User: A phenylalanine sits on a strand near the N-terminus of this Helicobacter type II toxin-antitoxin RelE/ParE family toxin, in a site rich in glutamates. What suits an antibody Fv there?

Target: MNEVFLTNEANKSLEKLKKSNPKQHLKIIEFLNILENIENPRALPNAKILKGFENKYRWRLGDYRVIGNIEKNEFYIVEIVKIDKRNDKTYKNL

Starting Fv: VH: EVQLVQSGAEVKKPGASVKVSCKASGYLYYIPVLHWVRQAPGQGLEWIGGINSTRGTTVYRRKFQGRVTMTADTSTSTVYMELSSLRSEDTAVYYCARRVQFSRGWVWGQGTLVTVSS VL: DVQVTQSPSSLSASVGDRVTITCRSSQSWDEDDPLNSLSWYLHKPGKAPQLLIYEISNRQSGVPDRFSGSGSGTDFTLTISSLQPEDFATYYCMQRRGSIRTFGQGTKVEIK

Expert: The structures and binding changes here are all computed predictions, not observations. HC and LC mark the binder's heavy and light chains, each numbered sequentially. Every mutant is built on the running best and compared with it. At first that is the starting Fv, which has no reliable placement on the target.

User: True or false: HC S to I at position 103, with LC L to H at position 35, strengthens predicted binding.

Expert: False; predicted binding gets weaker. CDR-H3 trades a small hydroxyl for a branched hydrocarbon, while CDR-L1 trades a hydrocarbon for a polar ring. The mutant has no reliable placement either, so contacts cannot explain the loss.

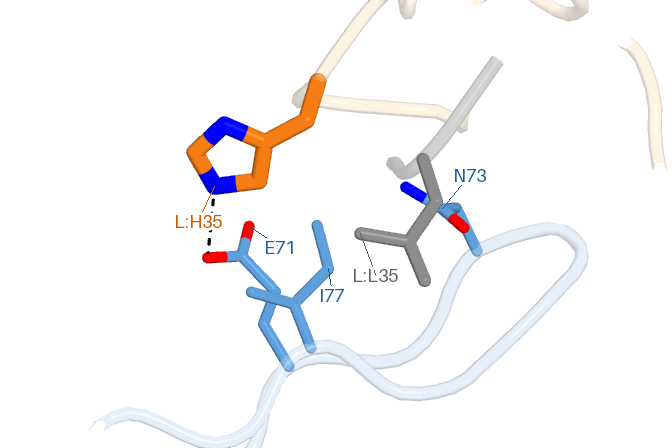
LC L to H at position 35 near target E71, N73 and I77, with the old binder overlaid on the new pose, the old side chain gray, the new orange and the target's residues blue. Each close-up shows one of several predicted models, with close polar atoms joined by dashes; the description keeps to bonds found in a majority of the models.

User: How's binding affected by LC Y to R at position 54?

Expert: Negatively, in the prediction. This framework position exchanges an aromatic ring for a flexible, positive side chain. The pose remains uncertain, but adding positive charge is apparently not enough, even against an acidic site.

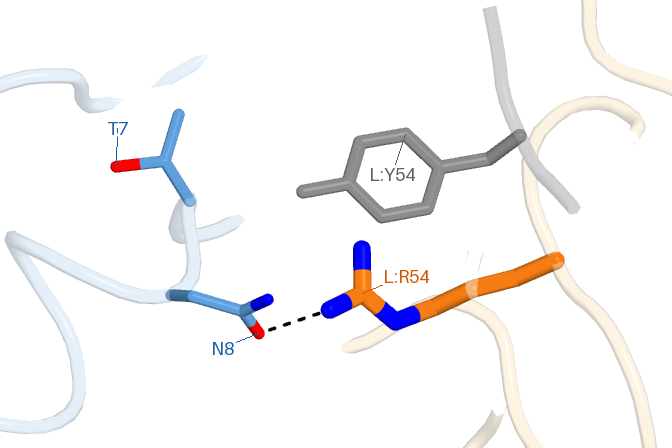
LC Y to R at position 54, with target T7 and N8.

User: Is HC R to K at position 104, with LC L to Y at position 35, harmful or helpful to the complex?

Expert: Harmful, as modelled. CDR-H3 keeps its charge on a smaller group, and CDR-L1 gains a bulky phenol. Neither has trustworthy contacts, and either could be responsible.

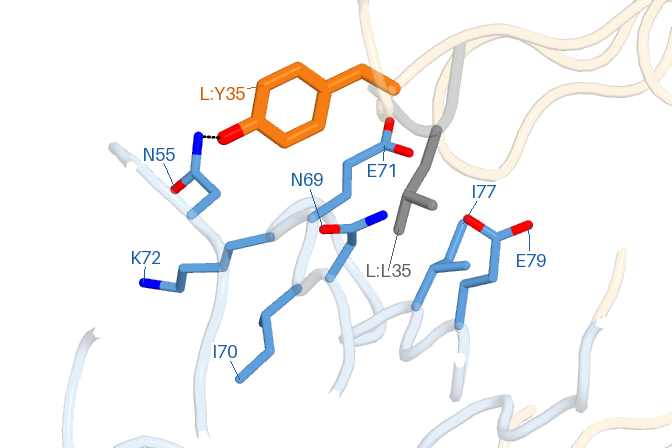
LC L to Y at position 35, with target N55, N69, I70, E71, K72, I77 and E79.

User: True or false: HC V to L at position 59, with LC R to K at position 101, improves computed binding.

Expert: False; it is computed to weaken. Both mutations are conservative, lengthening a hydrophobic side chain in CDR-H2 and replacing guanidinium with an amine in CDR-L3. Without a settled pose, the cause is unclear.

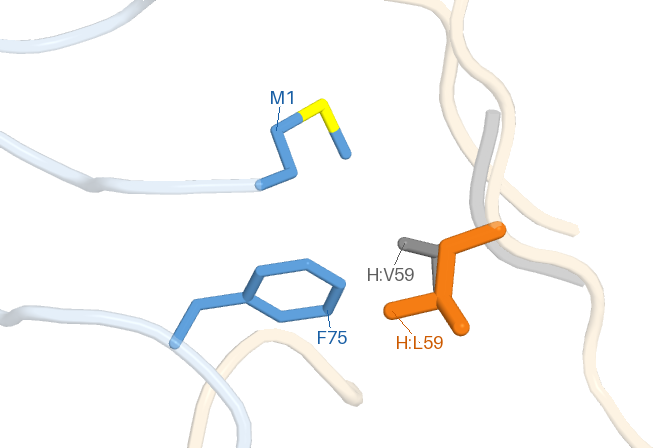
HC V to L at position 59 near target M1 and F75, with the old binder overlaid on the new pose.

User: What happens to binding with HC T to I at position 54 and LC L to Y at position 35?

Expert: It is predicted to suffer. Isoleucine keeps threonine's branching in CDR-H2 but drops its hydroxyl, while tyrosine again enlarges the CDR-L1 side chain. Where either meets the target is unresolved.

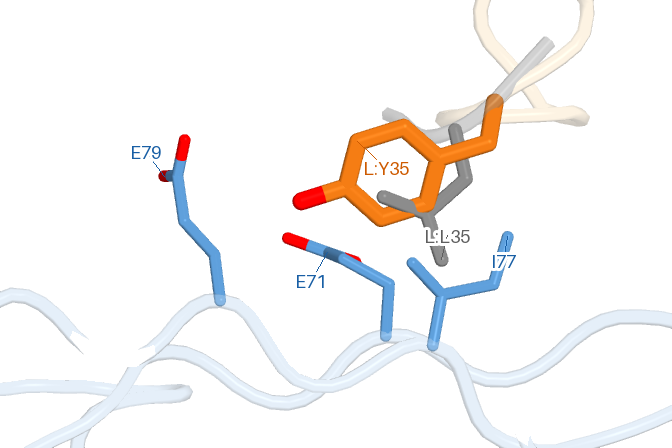
LC L to Y at position 35 near target E71, I77 and E79, with the old binder overlaid on the new pose.

User: Do HC Y to V at position 30 and HC N to F at position 52 harm or help?

Expert: They harm the modelled complex. CDR-H1 loses an aromatic ring, and CDR-H2 gains one in place of a small amide. The docking is too doubtful to say which matters.

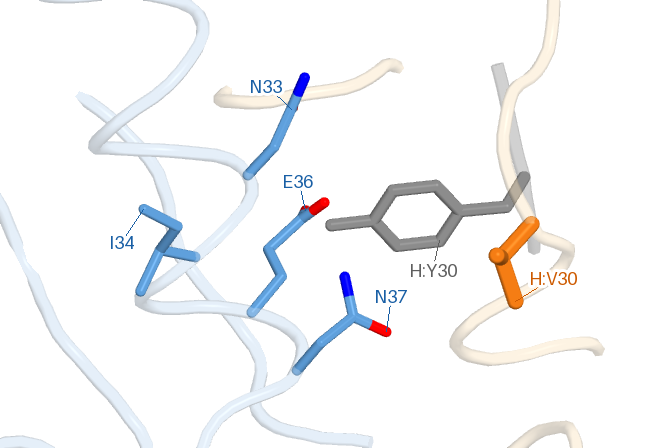
HC Y to V at position 30, with target N33, I34, E36 and N37.

User: True or false: HC R to M at position 99 strengthens predicted binding.

Expert: False; predicted binding falls. Methionine keeps a long side chain at the base of CDR-H3 but removes the charge. That suggests the charge or its hydrogen bonding is useful, though no dependable contacts confirm it here.

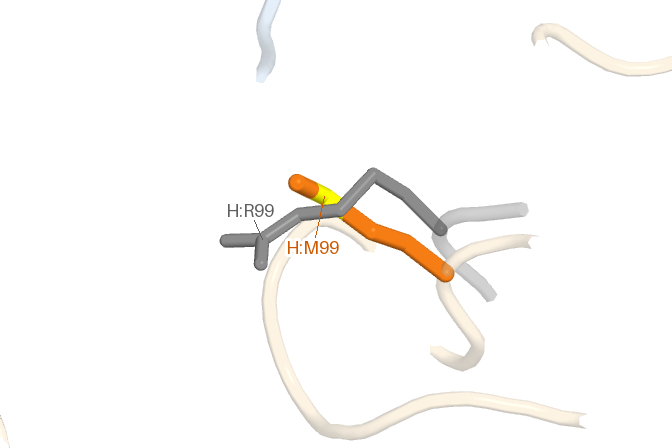
HC R to M at position 99, with the old binder overlaid on the new pose and no target residue near enough to draw.

User: How's binding affected by HC T to L at position 54 with LC L to Y at position 35?

Expert: Negatively, by the prediction. CDR-H2 becomes more hydrophobic, and the pose stays unsettled. Every mutant carrying LC Y35 has fared worse, which casts suspicion on the tyrosine, but it never appears alone.

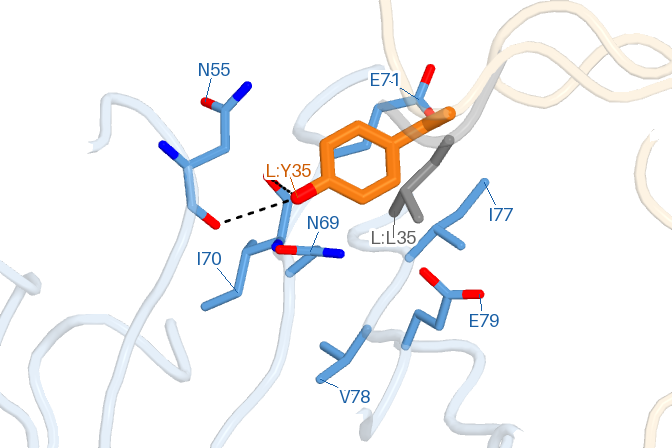
LC L to Y at position 35, with target N55, N69, I70, E71, I77, V78 and E79.

User: Is HC H to I at position 35 harmful or helpful?

Expert: Harmful, as computed. This CDR-H1 position often faces the junction of the two variable domains, so losing its polar ring might disturb support for the loops. That is an inference from antibody structure in general, with no firm target contacts behind it.

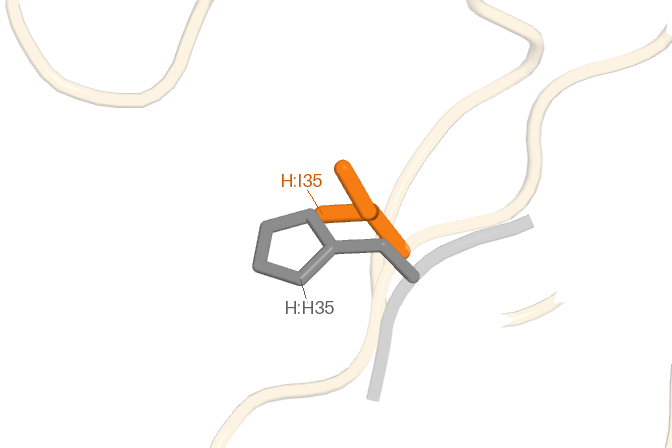
HC H to I at position 35, with the old binder overlaid on the new pose and no target residue within drawing range.

User: True or false: HC F to L at position 102, with LC R to S at position 96, tightens modelled binding.

Expert: False; modelled binding weakens. CDR-H3 loses an aromatic face and CDR-L3 a long, positive side chain. The uncertain placement leaves their effects unexplained.

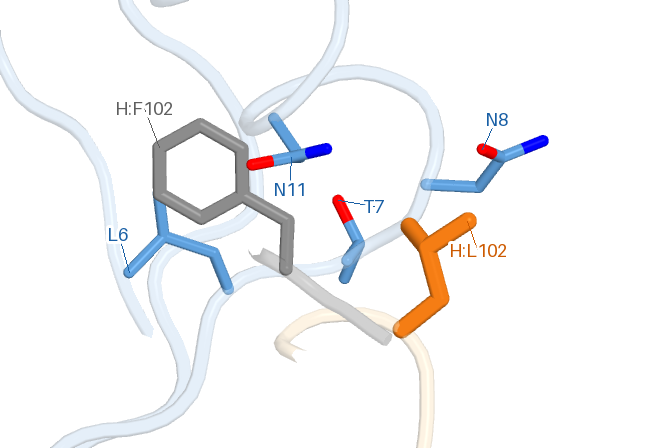
HC F to L at position 102 near target L6, T7, N8 and N11, with the old binder overlaid on the new pose.

User: How does binding respond to HC N to V at position 52 with LC S to D at position 99?

Expert: It is expected to weaken. CDR-H2 loses an amide and CDR-L3 gains a negative charge. An acidic site could repel the aspartate, but no credible pose supports that guess. The starting Fv remains the running best.

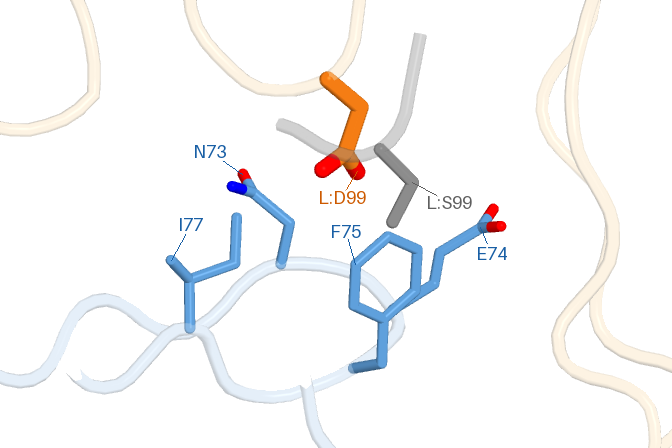
LC S to D at position 99, with target N73, E74, F75 and I77.

User: Is HC R to H at position 104 harmful or helpful to the complex?

Expert: Helpful, in the prediction, and this mutant becomes the running best. With arginine, the Fv has no reliable placement; with histidine it has one, and this CDR-H3 residue rests against target F5, the strand phenylalanine. A compact, mostly neutral ring plausibly suits that aromatic surface better than a long, charged side chain. As the only mutation, it earns the credit.

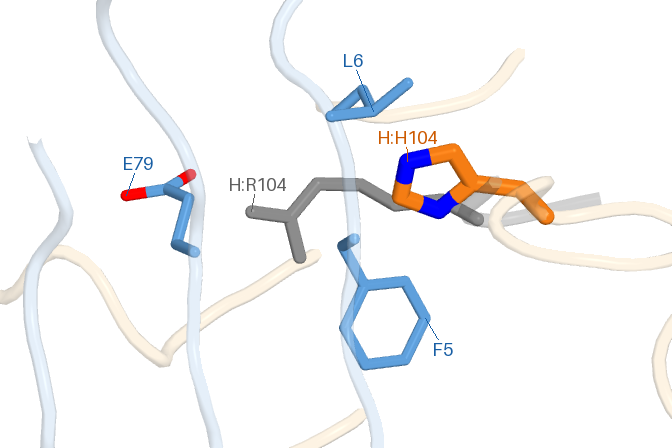
HC R to H at position 104, with target F5, L6 and E79.

User: True or false: HC N to I at position 52, with HC T to L at position 58, strengthens predicted binding.

Expert: False; predicted binding gets far weaker. In the running best, HC N52 lies against target M1 and HC T58 just grazes target F75. With both CDR-H2 residues made hydrophobic, the reliable pose disappears. Phenylalanine, valine and isoleucine at HC 52 all occur in losing mutants, hinting that a small polar residue belongs there, although each comes with another mutation.

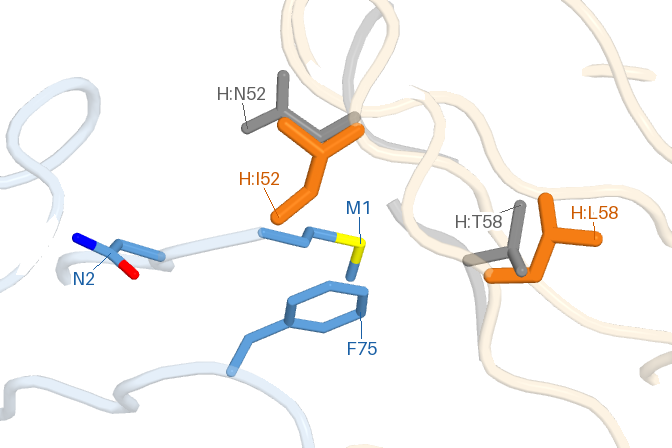
HC N to I at position 52 and T to L at position 58 near target M1, N2 and F75, with the mutant overlaid on the earlier pose.

User: How's binding affected by LC D to N at position 33 with LC Y to S at position 54?

Expert: Positively, as modelled, so both join HC H104 in the running best. In CDR-L1, LC D33 holds a negative charge close to target E71, while the similarly shaped, neutral asparagine makes no persistent contact. LC Y54 hydrogen-bonds to target N8, a link the serine gives up. Elsewhere, LC L35 gains packing against target E79. Relief of charge repulsion is a likely reason for the gain, but the two mutations are not separated.

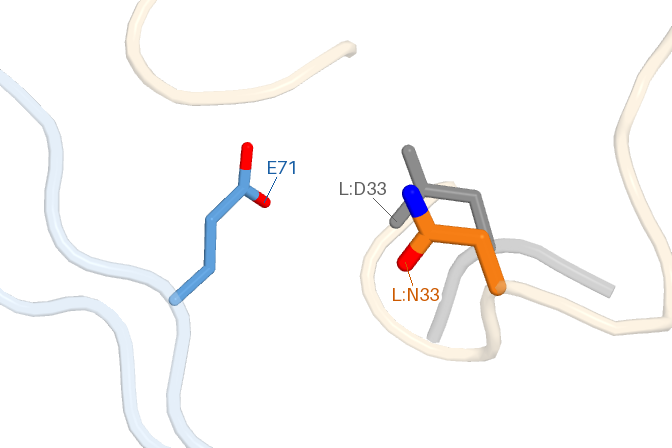
LC D to N at position 33, with target E71.

User: Does HC R to K at position 99, with LC L to I at position 35, harm or help?

Expert: It helps predicted binding, and both mutations carry forward. Like the arginine, HC K99 packs against target E3 and F5 and hydrogen-bonds to the backbone of target V4, though the salt bridge to E3 is lost. LC I35 keeps the leucine's contacts with target N69, E71 and E79, exchanges I70 for I77, and adds a hydrogen bond from its own backbone to E71.

Nearby, LC N33 now hydrogen-bonds to target N73, and LC P34 meets target E71. On the other hand, LC E31 approaches the like-charged target E54, and HC V59 leaves target E74. Isoleucine's branching close to the backbone may seat CDR-L1 better, but neither mutation can take the credit alone.

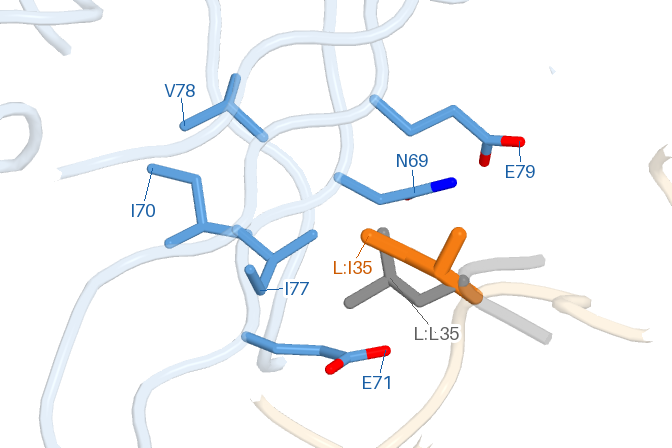
LC L to I at position 35, with target N69, I70, E71, I77, V78 and E79.

User: True or false: HC T to V at position 58 strengthens computed binding.

Expert: False; computed binding is essentially unchanged, and the running best keeps its threonine. That residue only brushes target F75, and valine, with a methyl in place of the hydroxyl, makes no lasting contact. The hydroxyl seems to contribute little at this edge of the interface.

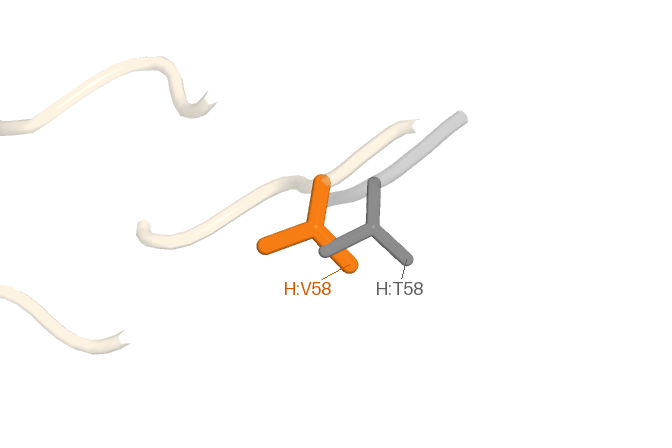
HC T to V at position 58, with no target residue close enough to draw.

User: How's binding affected by HC F to L at position 102 with HC H to V at position 104?

Expert: Very negatively, in the prediction, so neither is kept. HC F102 nestles against target V4, L6, L32 and E36, and its backbone hydrogen-bonds to that of L6. Leucine still reaches V4, L32 and E36 but loses L6 altogether, its backbone bonding to E36 instead. HC V104 still touches target F5, but HC K99 no longer does.

The changes spread beyond CDR-H3. HC V33 moves from target M1 to F75, HC N52 picks up target F75, HC T57 meets target E74, and HC R55 loses its hydrogen bond to the backbone of target N37. Removing both rings appears to shift the heavy chain's seating, though their shares of the damage are unknown.

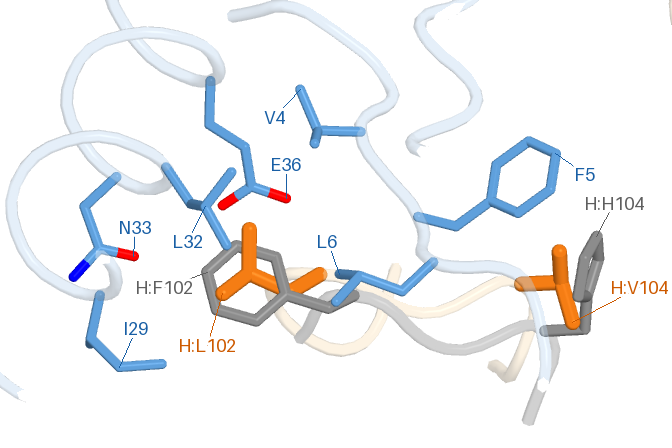
HC F to L at position 102 and H to V at position 104, with target V4, F5, L6, I29, L32, N33 and E36.

User: Which design comes out best, and what does this target want from a binder?

Expert: The best carries HC R to K at position 99 and R to H at position 104, plus LC D to N at position 33, L to I at position 35 and Y to S at position 54. Its predicted binding is far better than the starting Fv's, with moderate confidence in the interface.

Final Fv: VH: EVQLVQSGAEVKKPGASVKVSCKASGYLYYIPVLHWVRQAPGQGLEWIGGINSTRGTTVYRRKFQGRVTMTADTSTSTVYMELSSLRSEDTAVYYCARKVQFSHGWVWGQGTLVTVSS VL: DVQVTQSPSSLSASVGDRVTITCRSSQSWDEDNPINSLSWYLHKPGKAPQLLISEISNRQSGVPDRFSGSGSGTDFTLTISSLQPEDFATYYCMQRRGSIRTFGQGTKVEIK

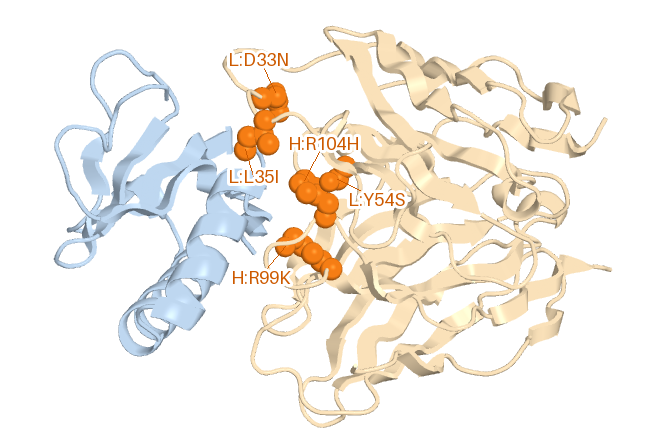
The whole final complex, with the target pale blue, the binder pale orange and the side chains that differ from the start as orange spheres.

The predictions favor a CDR-H3 that presents rings to the target's N-terminal strand: HC H104 against target F5, and HC F102 between target V4 and L6 and the helix bearing L32 and E36. A long, positive side chain at HC 99 reaches target E3, V4 and F5. HC Q101 adds hydrogen bonds to target N33 and E36, while HC V33 and N52 cover target M1 and HC V59 meets target F75.

On the light chain, they favor a branched aliphatic residue at LC 35, against the strands carrying target E71 and I77, and a neutral amide at LC 33, though both preferences come from paired mutations. Positive side chains complement the site's acids, with LC R96 forming a salt bridge to target E71 and LC R101 to target E3.

They argue against removing both CDR-H3 rings, or placing methionine at HC 99, isoleucine at HC 35 or arginine at LC 54. More tentatively, they disfavor rings at LC 35, hydrophobic residues at HC 52 and HC 54, and acids facing the target's glutamates. LC E31 and E55 still lie near target E54 and E79 respectively, and whether neutralizing them improves predicted binding is untested.